The target is a DUF4258 domain-containing protein from Cystobacterineae, and the sequence used here may be a single domain of it.

Target sequence: MDVFFDVGPFRLTRHAKQRAVERGISLEVVRIVIRHGMPLRDERGDRYSVQGVRRPCCIPPGLWNKALGVVVPVDRYGDIPTLIRESGPKAGAGRG

The binder is a nanobody (VHH), with three binding loops, CDR1 to CDR3, on a supporting framework.

Starting design: EVQLLESGGGLVQPGGSLRLSCAASGRTDSIIYMGWFRQAPGKGREFVATIRWIDGSTYYGDSVKGRFTISRDNSKNTAYLQMNSLRAEDTAVYYCAALAWEDISPGLRKPSLYWGQGTQVTVSS

Predicted starting complex, target first:
């Protein structure tokens, strides 16, 4: 019964929708992170991630794996202003 | 925690009007959005309208834009959906929904969705 209000610009901003396309993040993944993720502490607002969260049995492992690297910020208006795809330090480190 | 009490459904002829109300209680200071979804028989749930509580910004689904108006009364923690020019395809159970902050543990919060019980709207000759 979880419903994510992502049909208006305040729930998922135009910028965040562009980021989703650019970074290959489906709306289903965003809903997974909001529903099952844990909040991270951030001075600029609430951010959510499923990193370190046990996969619920109702979610296929392939879909869960796509969510593991995604961080979803929520601003003080309740909107998602961007979407972040994290990569490990090894993916970006040592190349230059 | 937020509780939602809905009212205002019923039977109406095509072209008629109805007004739905949704009164919030509990931790109403945590409300971010209030709005409506609807579900017709044999169909999925459809977004209808929402209002952002802090500034009153409104958003509508394409099928209702221009015919429905969402509004609020902050002093009563109540949202209203004015439904005009009703059509047979508007027949559905209408669910009030609220997005609100929920405390998960000390110092941590998460946006959570709360639902009313639903009210039937029937548009028939």

The site consists mostly of target loops, within Met1 to Arg11, Gly37 to Tyr48 and Val74 to Asp79, together with a helical stretch from Ile34 to His36. Numbering is sequential along each chain and follows no antibody scheme.

All structures and binding outcomes here are computer predictions, and none comes from an experiment. Each variant makes one replacement in the incumbent, the best design so far, and is compared with it.

## Variant 1: position 57

What happens on changing serine 57 to proline in the binder's CDR2?

Result: The variant is about level with the starting design, which remains the incumbent. Neither serine nor proline makes steady contact with the target, which may be why the replacement matters little. Binder Leu113 gains packing against target Pro9, without a clear benefit.

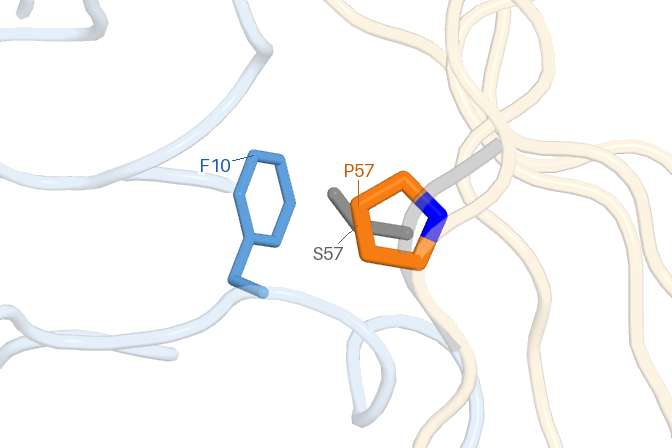
Serine 57 to proline near target Phe10, with the old side chain in gray, the new one in orange and target residues in blue. The close-ups each come from a single predicted structure, whose polar contacts are dashed; a bond that most other predictions lack is treated as absent in the text.

## Variant 2: position 33

How does the design respond to changing tyrosine 33 to asparagine in CDR1?

Result: This variant is superior by the score and becomes the incumbent. The tyrosine donates or accepts a hydrogen bond at target Asp79, whereas asparagine bonds to the backbone of target Pro9. Binder Phe37 and Leu113 also come to rest against Pro9. A smaller, neutral side chain may let the nanobody settle closer to this loop.

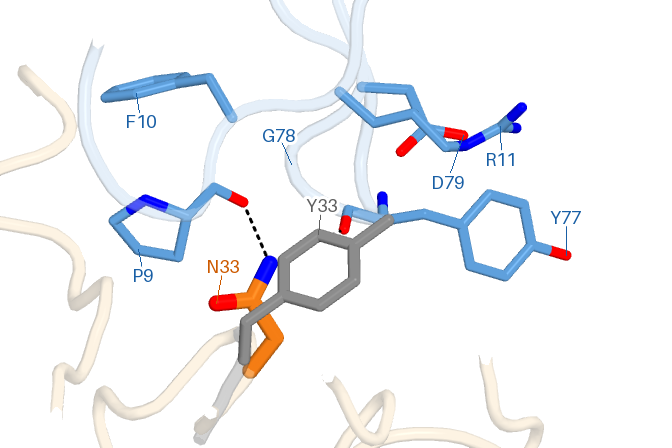
Tyrosine 33 to asparagine, with target Pro9 to Arg11 and Tyr77 to Asp79.

## Variant 3: position 33

What follows from changing the new asparagine 33 to phenylalanine?

Result: By the score it is inferior, so Asn33 stays. The ring lies against target Gly78 but cannot make asparagine's hydrogen bond to Pro9. Binder Arg52 gains a bond to the backbone of target Tyr77, while binder Phe37 loses its contact with Pro9. As with tyrosine, a bulky ring seems to suit this position less well.

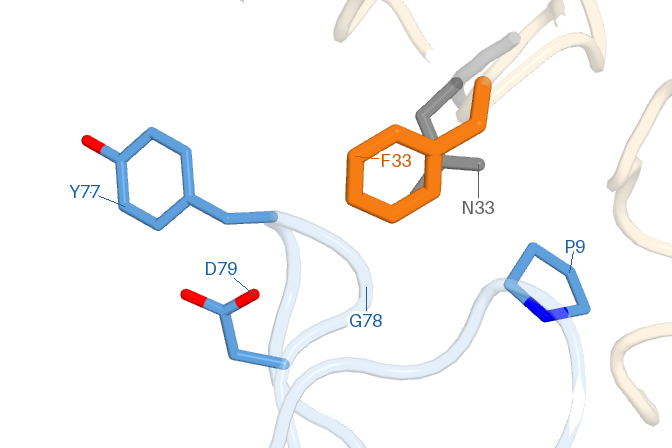
Asparagine 33 to phenylalanine, with target Pro9, Tyr77, Gly78 and Asp79.

## Variant 4: position 109

What is the effect of changing arginine 109 to glutamate in CDR3?

Result: The variant is far inferior by the score. Arg109 lies against target Asp46 and forms a salt bridge with it, while its backbone hydrogen-bonds to target Tyr48. With glutamate, no reliable binding arrangement is predicted. Losing the salt bridge and bringing two negative charges together is a likely explanation.

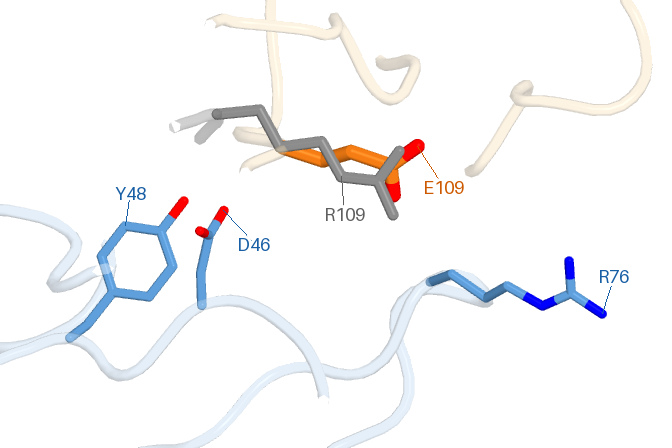
Arginine 109 to glutamate, with target Asp46, Tyr48 and Arg76.

## Variant 5: position 33

How does the binder fare on changing asparagine 33 to aspartate?

Result: It proves far inferior by the score. Aspartate trades the hydrogen bond to target Pro9 for a salt bridge with target Arg11, and binder Phe37 gains contact with target Val7. However, binder Phe37 and Leu113 both leave Pro9, and binder Arg52 stops packing on target Tyr77. Aspartate and asparagine are nearly the same size, so the charge probably causes the disruption.

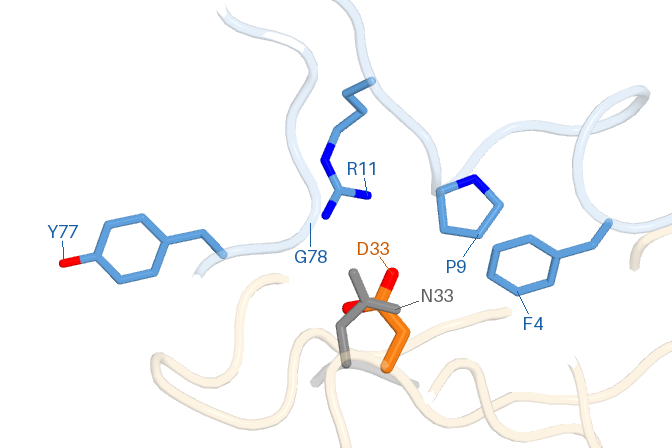
Asparagine 33 to aspartate, with target Phe4, Pro9, Arg11, Tyr77 and Gly78.

## Variant 6: position 108

What comes of changing leucine 108 to asparagine in CDR3?

Result: The score places this variant far below the incumbent. Leucine rests against target Pro39 and Arg41, while asparagine keeps only the Pro39 contact. Neighboring binder Arg109 also loses its packing on target Asp46. A polar amide is probably a poor substitute for a hydrophobic side chain that can cover a proline ring and the carbon chain of an arginine.

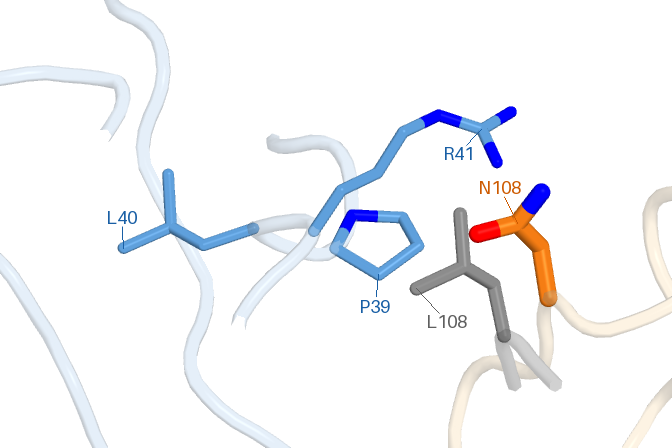
Leucine 108 to asparagine, with target Pro39, Leu40 and Arg41.

## Variant 7: position 104

Does it matter if we change isoleucine 104 to leucine in CDR3?

Result: It does, and the variant is inferior by the score. Isoleucine touches target Pro39, and leucine touches both Pro39 and Met38. The added contact does not explain the decline, though the different branching may alter how the loop sits.

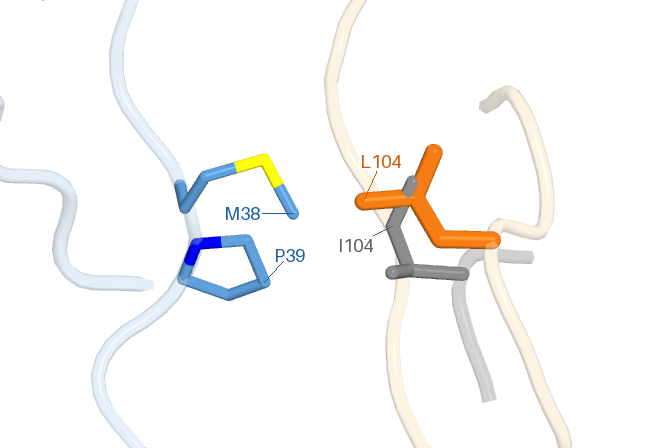
Isoleucine 104 to leucine, with target Met38 and Pro39.

## Variant 8: position 105

What happens on changing serine 105 to aspartate in CDR3?

Result: Here the score rates the variant inferior. Serine only grazes target Arg41, whereas aspartate forms a salt bridge with it. At the same time, binder Ile104 loses its packing on target Pro39. The charge pair may draw the loop away from a more useful hydrophobic contact.

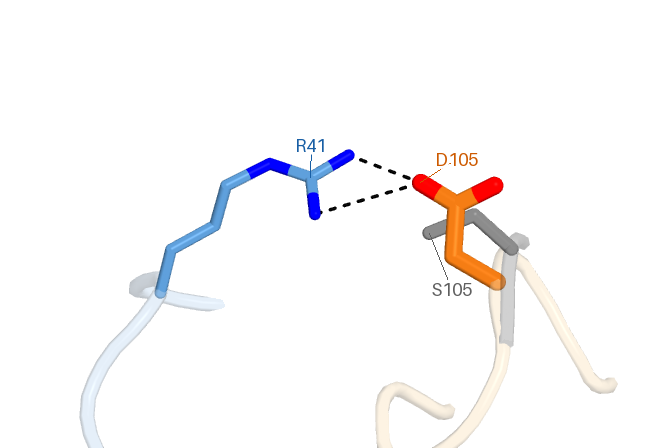
Serine 105 to aspartate, with target Arg41.

## Variant 9: position 50

What is the effect of changing threonine 50 to tryptophan in CDR2?

Result: The variant is superior by the score and takes over as the incumbent, carrying both Asn33 and Trp50. Threonine scarcely reaches target Pro9, but the broad tryptophan ring packs against both Pro9 and Phe5. Binder Phe47, in the framework, also gains contact with target Phe4.

Binder Asn33 gives up its hydrogen bond to Pro9, and binder Phe37 no longer touches that proline. The wider hydrophobic contact appears to outweigh these losses.

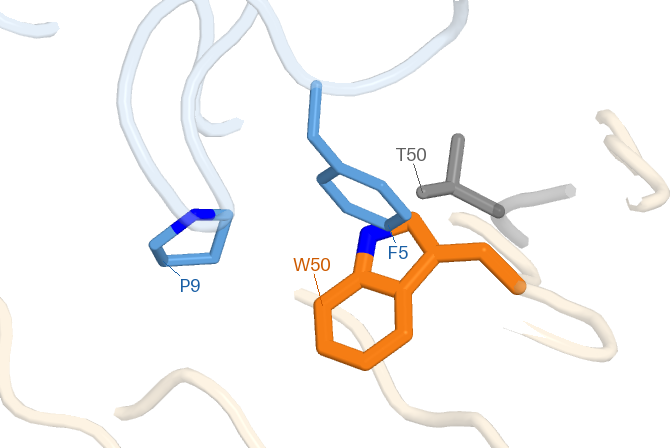
Threonine 50 to tryptophan, with target Phe5 and Pro9.

## Variant 10: position 109

How does the design respond to changing arginine 109 to threonine?

Result: By the score, this variant is far inferior to the new incumbent. The backbone hydrogen bond to target Tyr48 survives, but the salt bridge with target Asp46 disappears, as does the packing of binder Trp101 on Asp46. Threonine is uncharged, so repulsion is not needed for a large loss. Arginine's reach and positive charge seem to matter in their own right.

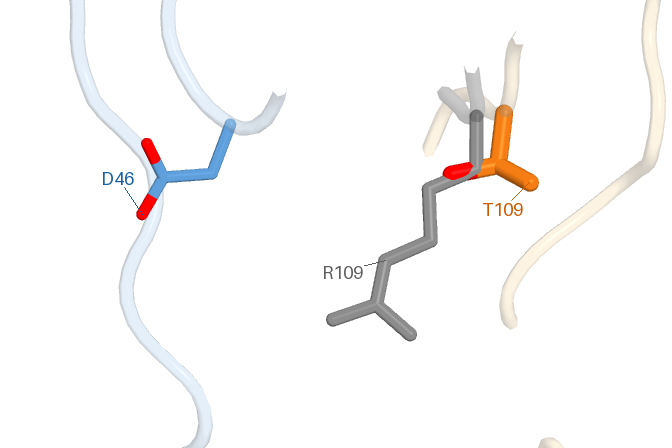
Arginine 109 to threonine, with target Asp46.

## Variant 11: position 111

What follows from changing proline 111 to tyrosine in CDR3?

Result: The outcome is far inferior by the score. Proline nestles among target Phe10, Tyr48 and Val74, and the tyrosine variant has no dependable predicted placement on the target. The larger ring may not fit this space, and removing proline may also loosen the loop.

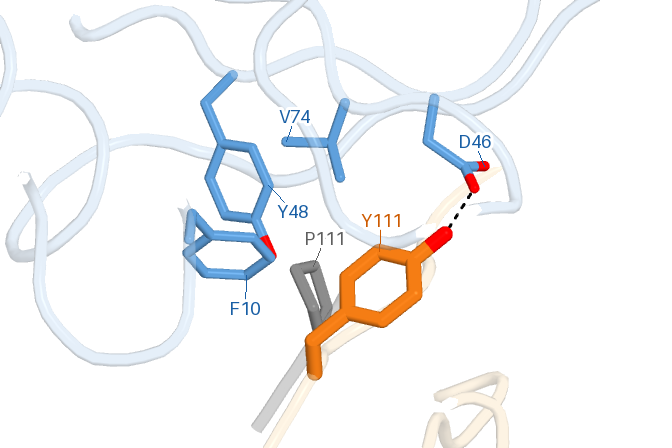
Proline 111 to tyrosine, with target Phe10, Asp46, Tyr48 and Val74.

## Variant 12: position 99

What comes of changing leucine 99 to isoleucine in CDR3?

Result: This replacement leaves the design far inferior by the score. Both side chains pack against target Phe10, so the contacts do not account for the drop. One possibility is that isoleucine, which branches closer to the backbone, fits poorly at the base of the loop.

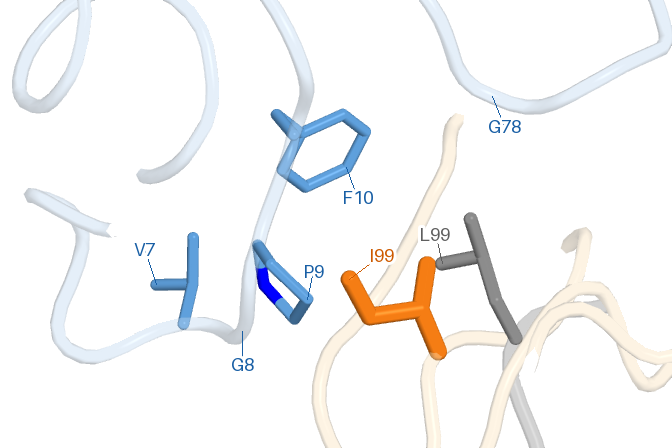
Leucine 99 to isoleucine, with target Val7 to Phe10 and Gly78.

## Variant 13: position 109

How does the binder fare on changing arginine 109 to serine?

Result: It is far inferior by the score. The incumbent's arginine pairs with target Asp46 and bonds through its backbone to target Tyr48, but with serine the prediction settles on no trustworthy complex. Like threonine, serine is short and neutral and cannot supply the salt bridge, which probably contributes to the loss.

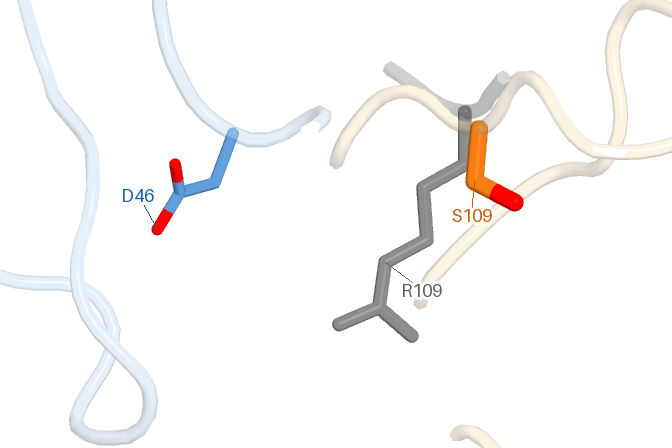
Arginine 109 to serine, with target Asp46.

## Variant 14: position 110

What happens on changing lysine 110 to tyrosine in CDR3?

Result: The score marks the variant as far inferior. Lysine lies along target Tyr48 and hydrogen-bonds to the backbone of target Arg35 and Gly37, at the end of a helix. With tyrosine, the binder's position becomes uncertain. A flexible chain with a positive tip suits the backbone oxygens at such a helix end, and a rigid, neutral ring probably cannot do the same job.

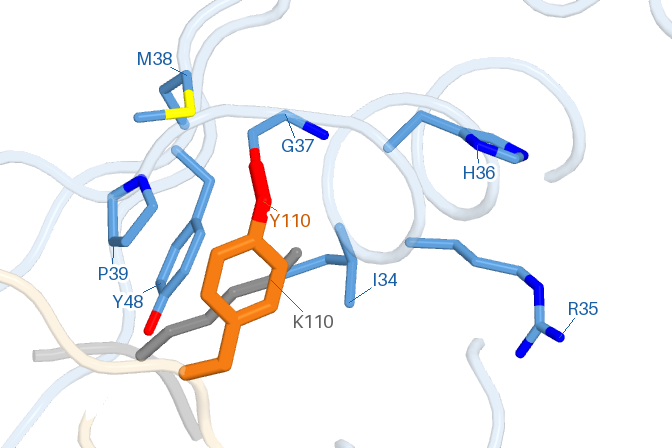
Lysine 110 to tyrosine, with target Ile34 to Pro39 and Tyr48.

## Variant 15: position 105

What is the effect of changing serine 105 to glutamine?

Result: The score is essentially unchanged, and the incumbent keeps its serine. In this incumbent Ser105 hydrogen-bonds to target Arg41, and glutamine does the same. The position seems to accept neutral polar side chains of different lengths, whereas charged aspartate is less favorable in the earlier design.

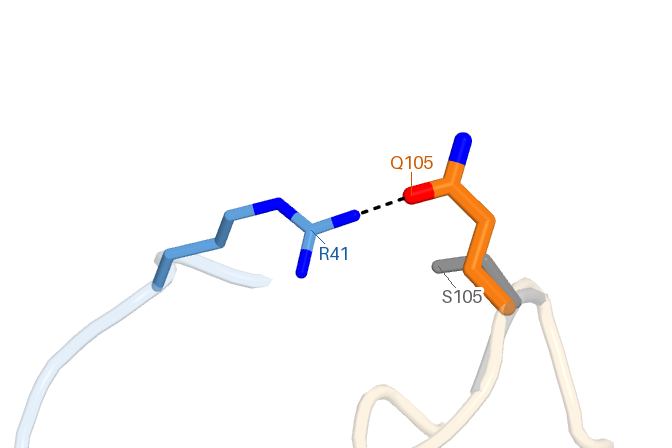
Serine 105 to glutamine, with target Arg41.

## Variant 16: position 101

What follows from changing tryptophan 101 to histidine in CDR3?

Result: This variant comes out far inferior by the score. Tryptophan packs against target Asp46, the same residue that pairs with binder Arg109. The histidine variant yields no convincing bound structure. Its smaller, more polar ring may offer too little surface to support this part of the interface.

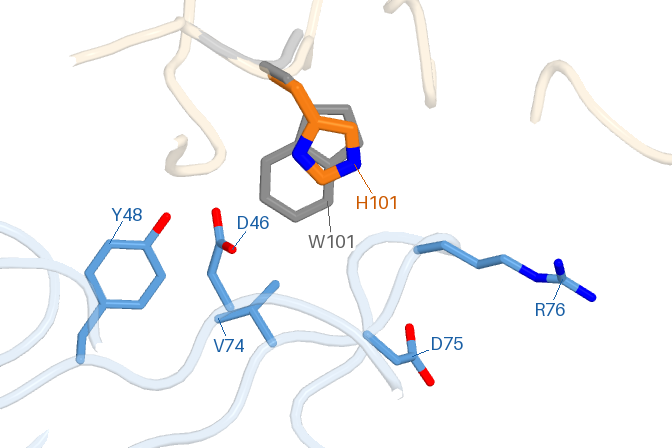
Tryptophan 101 to histidine, with target Asp46, Tyr48 and Val74 to Arg76.

## Variant 17: position 109

How does the design respond to changing arginine 109 to proline?

Result: The variant is far inferior by the score, and the binder shifts on the target. A backbone hydrogen bond to target Tyr48 remains, but the salt bridge with target Asp46 is gone. Binder Trp101 also loses contact with Asp46, and binder Leu108 with target Arg41. All four replacements here remove a long, positive side chain, which is the likeliest common cause of their decline.

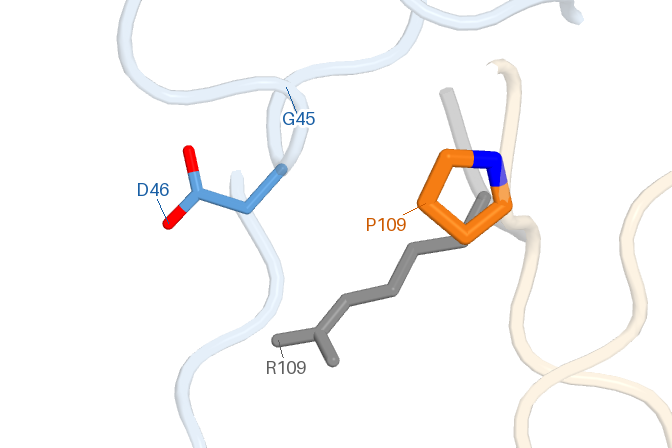
Arginine 109 to proline, with target Gly45 and Asp46.

## The final design

The best design is variant 9, which carries tyrosine 33 to asparagine and threonine 50 to tryptophan. It is far superior to the starting design by the score, although its predicted interface is only moderately confident.

Final design: EVQLLESGGGLVQPGGSLRLSCAASGRTDSIINMGWFRQAPGKGREFVAWIRWIDGSTYYGDSVKGRFTISRDNSKNTAYLQMNSLRAEDTAVYYCAALAWEDISPGLRKPSLYWGQGTQVTVSS

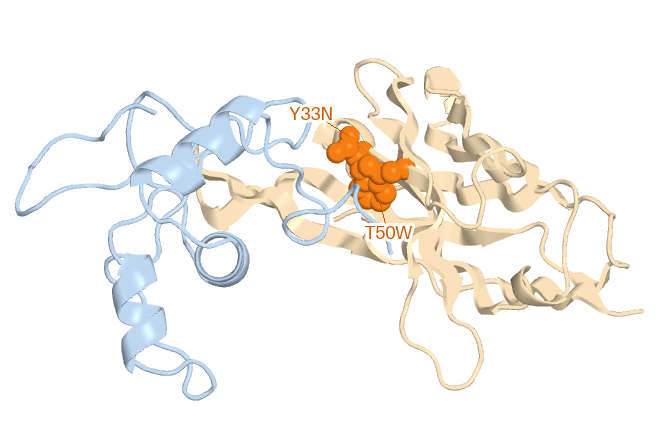
The whole final complex, with the target in pale blue, the binder in pale orange and the side chains that differ from the start as orange spheres.

## What this target wants from a binder

The predictions favor keeping the CDR3 side chains that carry much of the interface. Binder Arg109 supplies a long, positive partner for target Asp46, with the large ring of binder Trp101 alongside. Binder Lys110 reaches the backbone of target Arg35 and Gly37, and compact Pro111 fits among target Phe10, Tyr48 and Val74. Hydrophobic shape also appears to count, with binder Leu99 on target Phe10, and binder Ile104 and Leu108 on target Pro39.

Against target Phe5 and Pro9, the predictions favor a large aromatic side chain at binder position 50, with framework Phe37 and Phe47 covering the adjoining surface. Position 33 does best with small, neutral asparagine, which in the final model bonds to the backbone of target Tyr77. Binder Arg52 pairs with target Asp79, though no variant tests it. Position 105 accepts serine or glutamine, and position 57 tolerates proline.

The predictions argue against shrinking or neutralizing the side chain at 109, shrinking the ring at 101, making 108 polar, or placing tyrosine at 110 or 111. They also disfavor exchanging leucine and isoleucine at 99 or 104, and introducing aspartate at 33 or 105. At both of those last positions, a new salt bridge comes with lost packing and weaker predicted binding.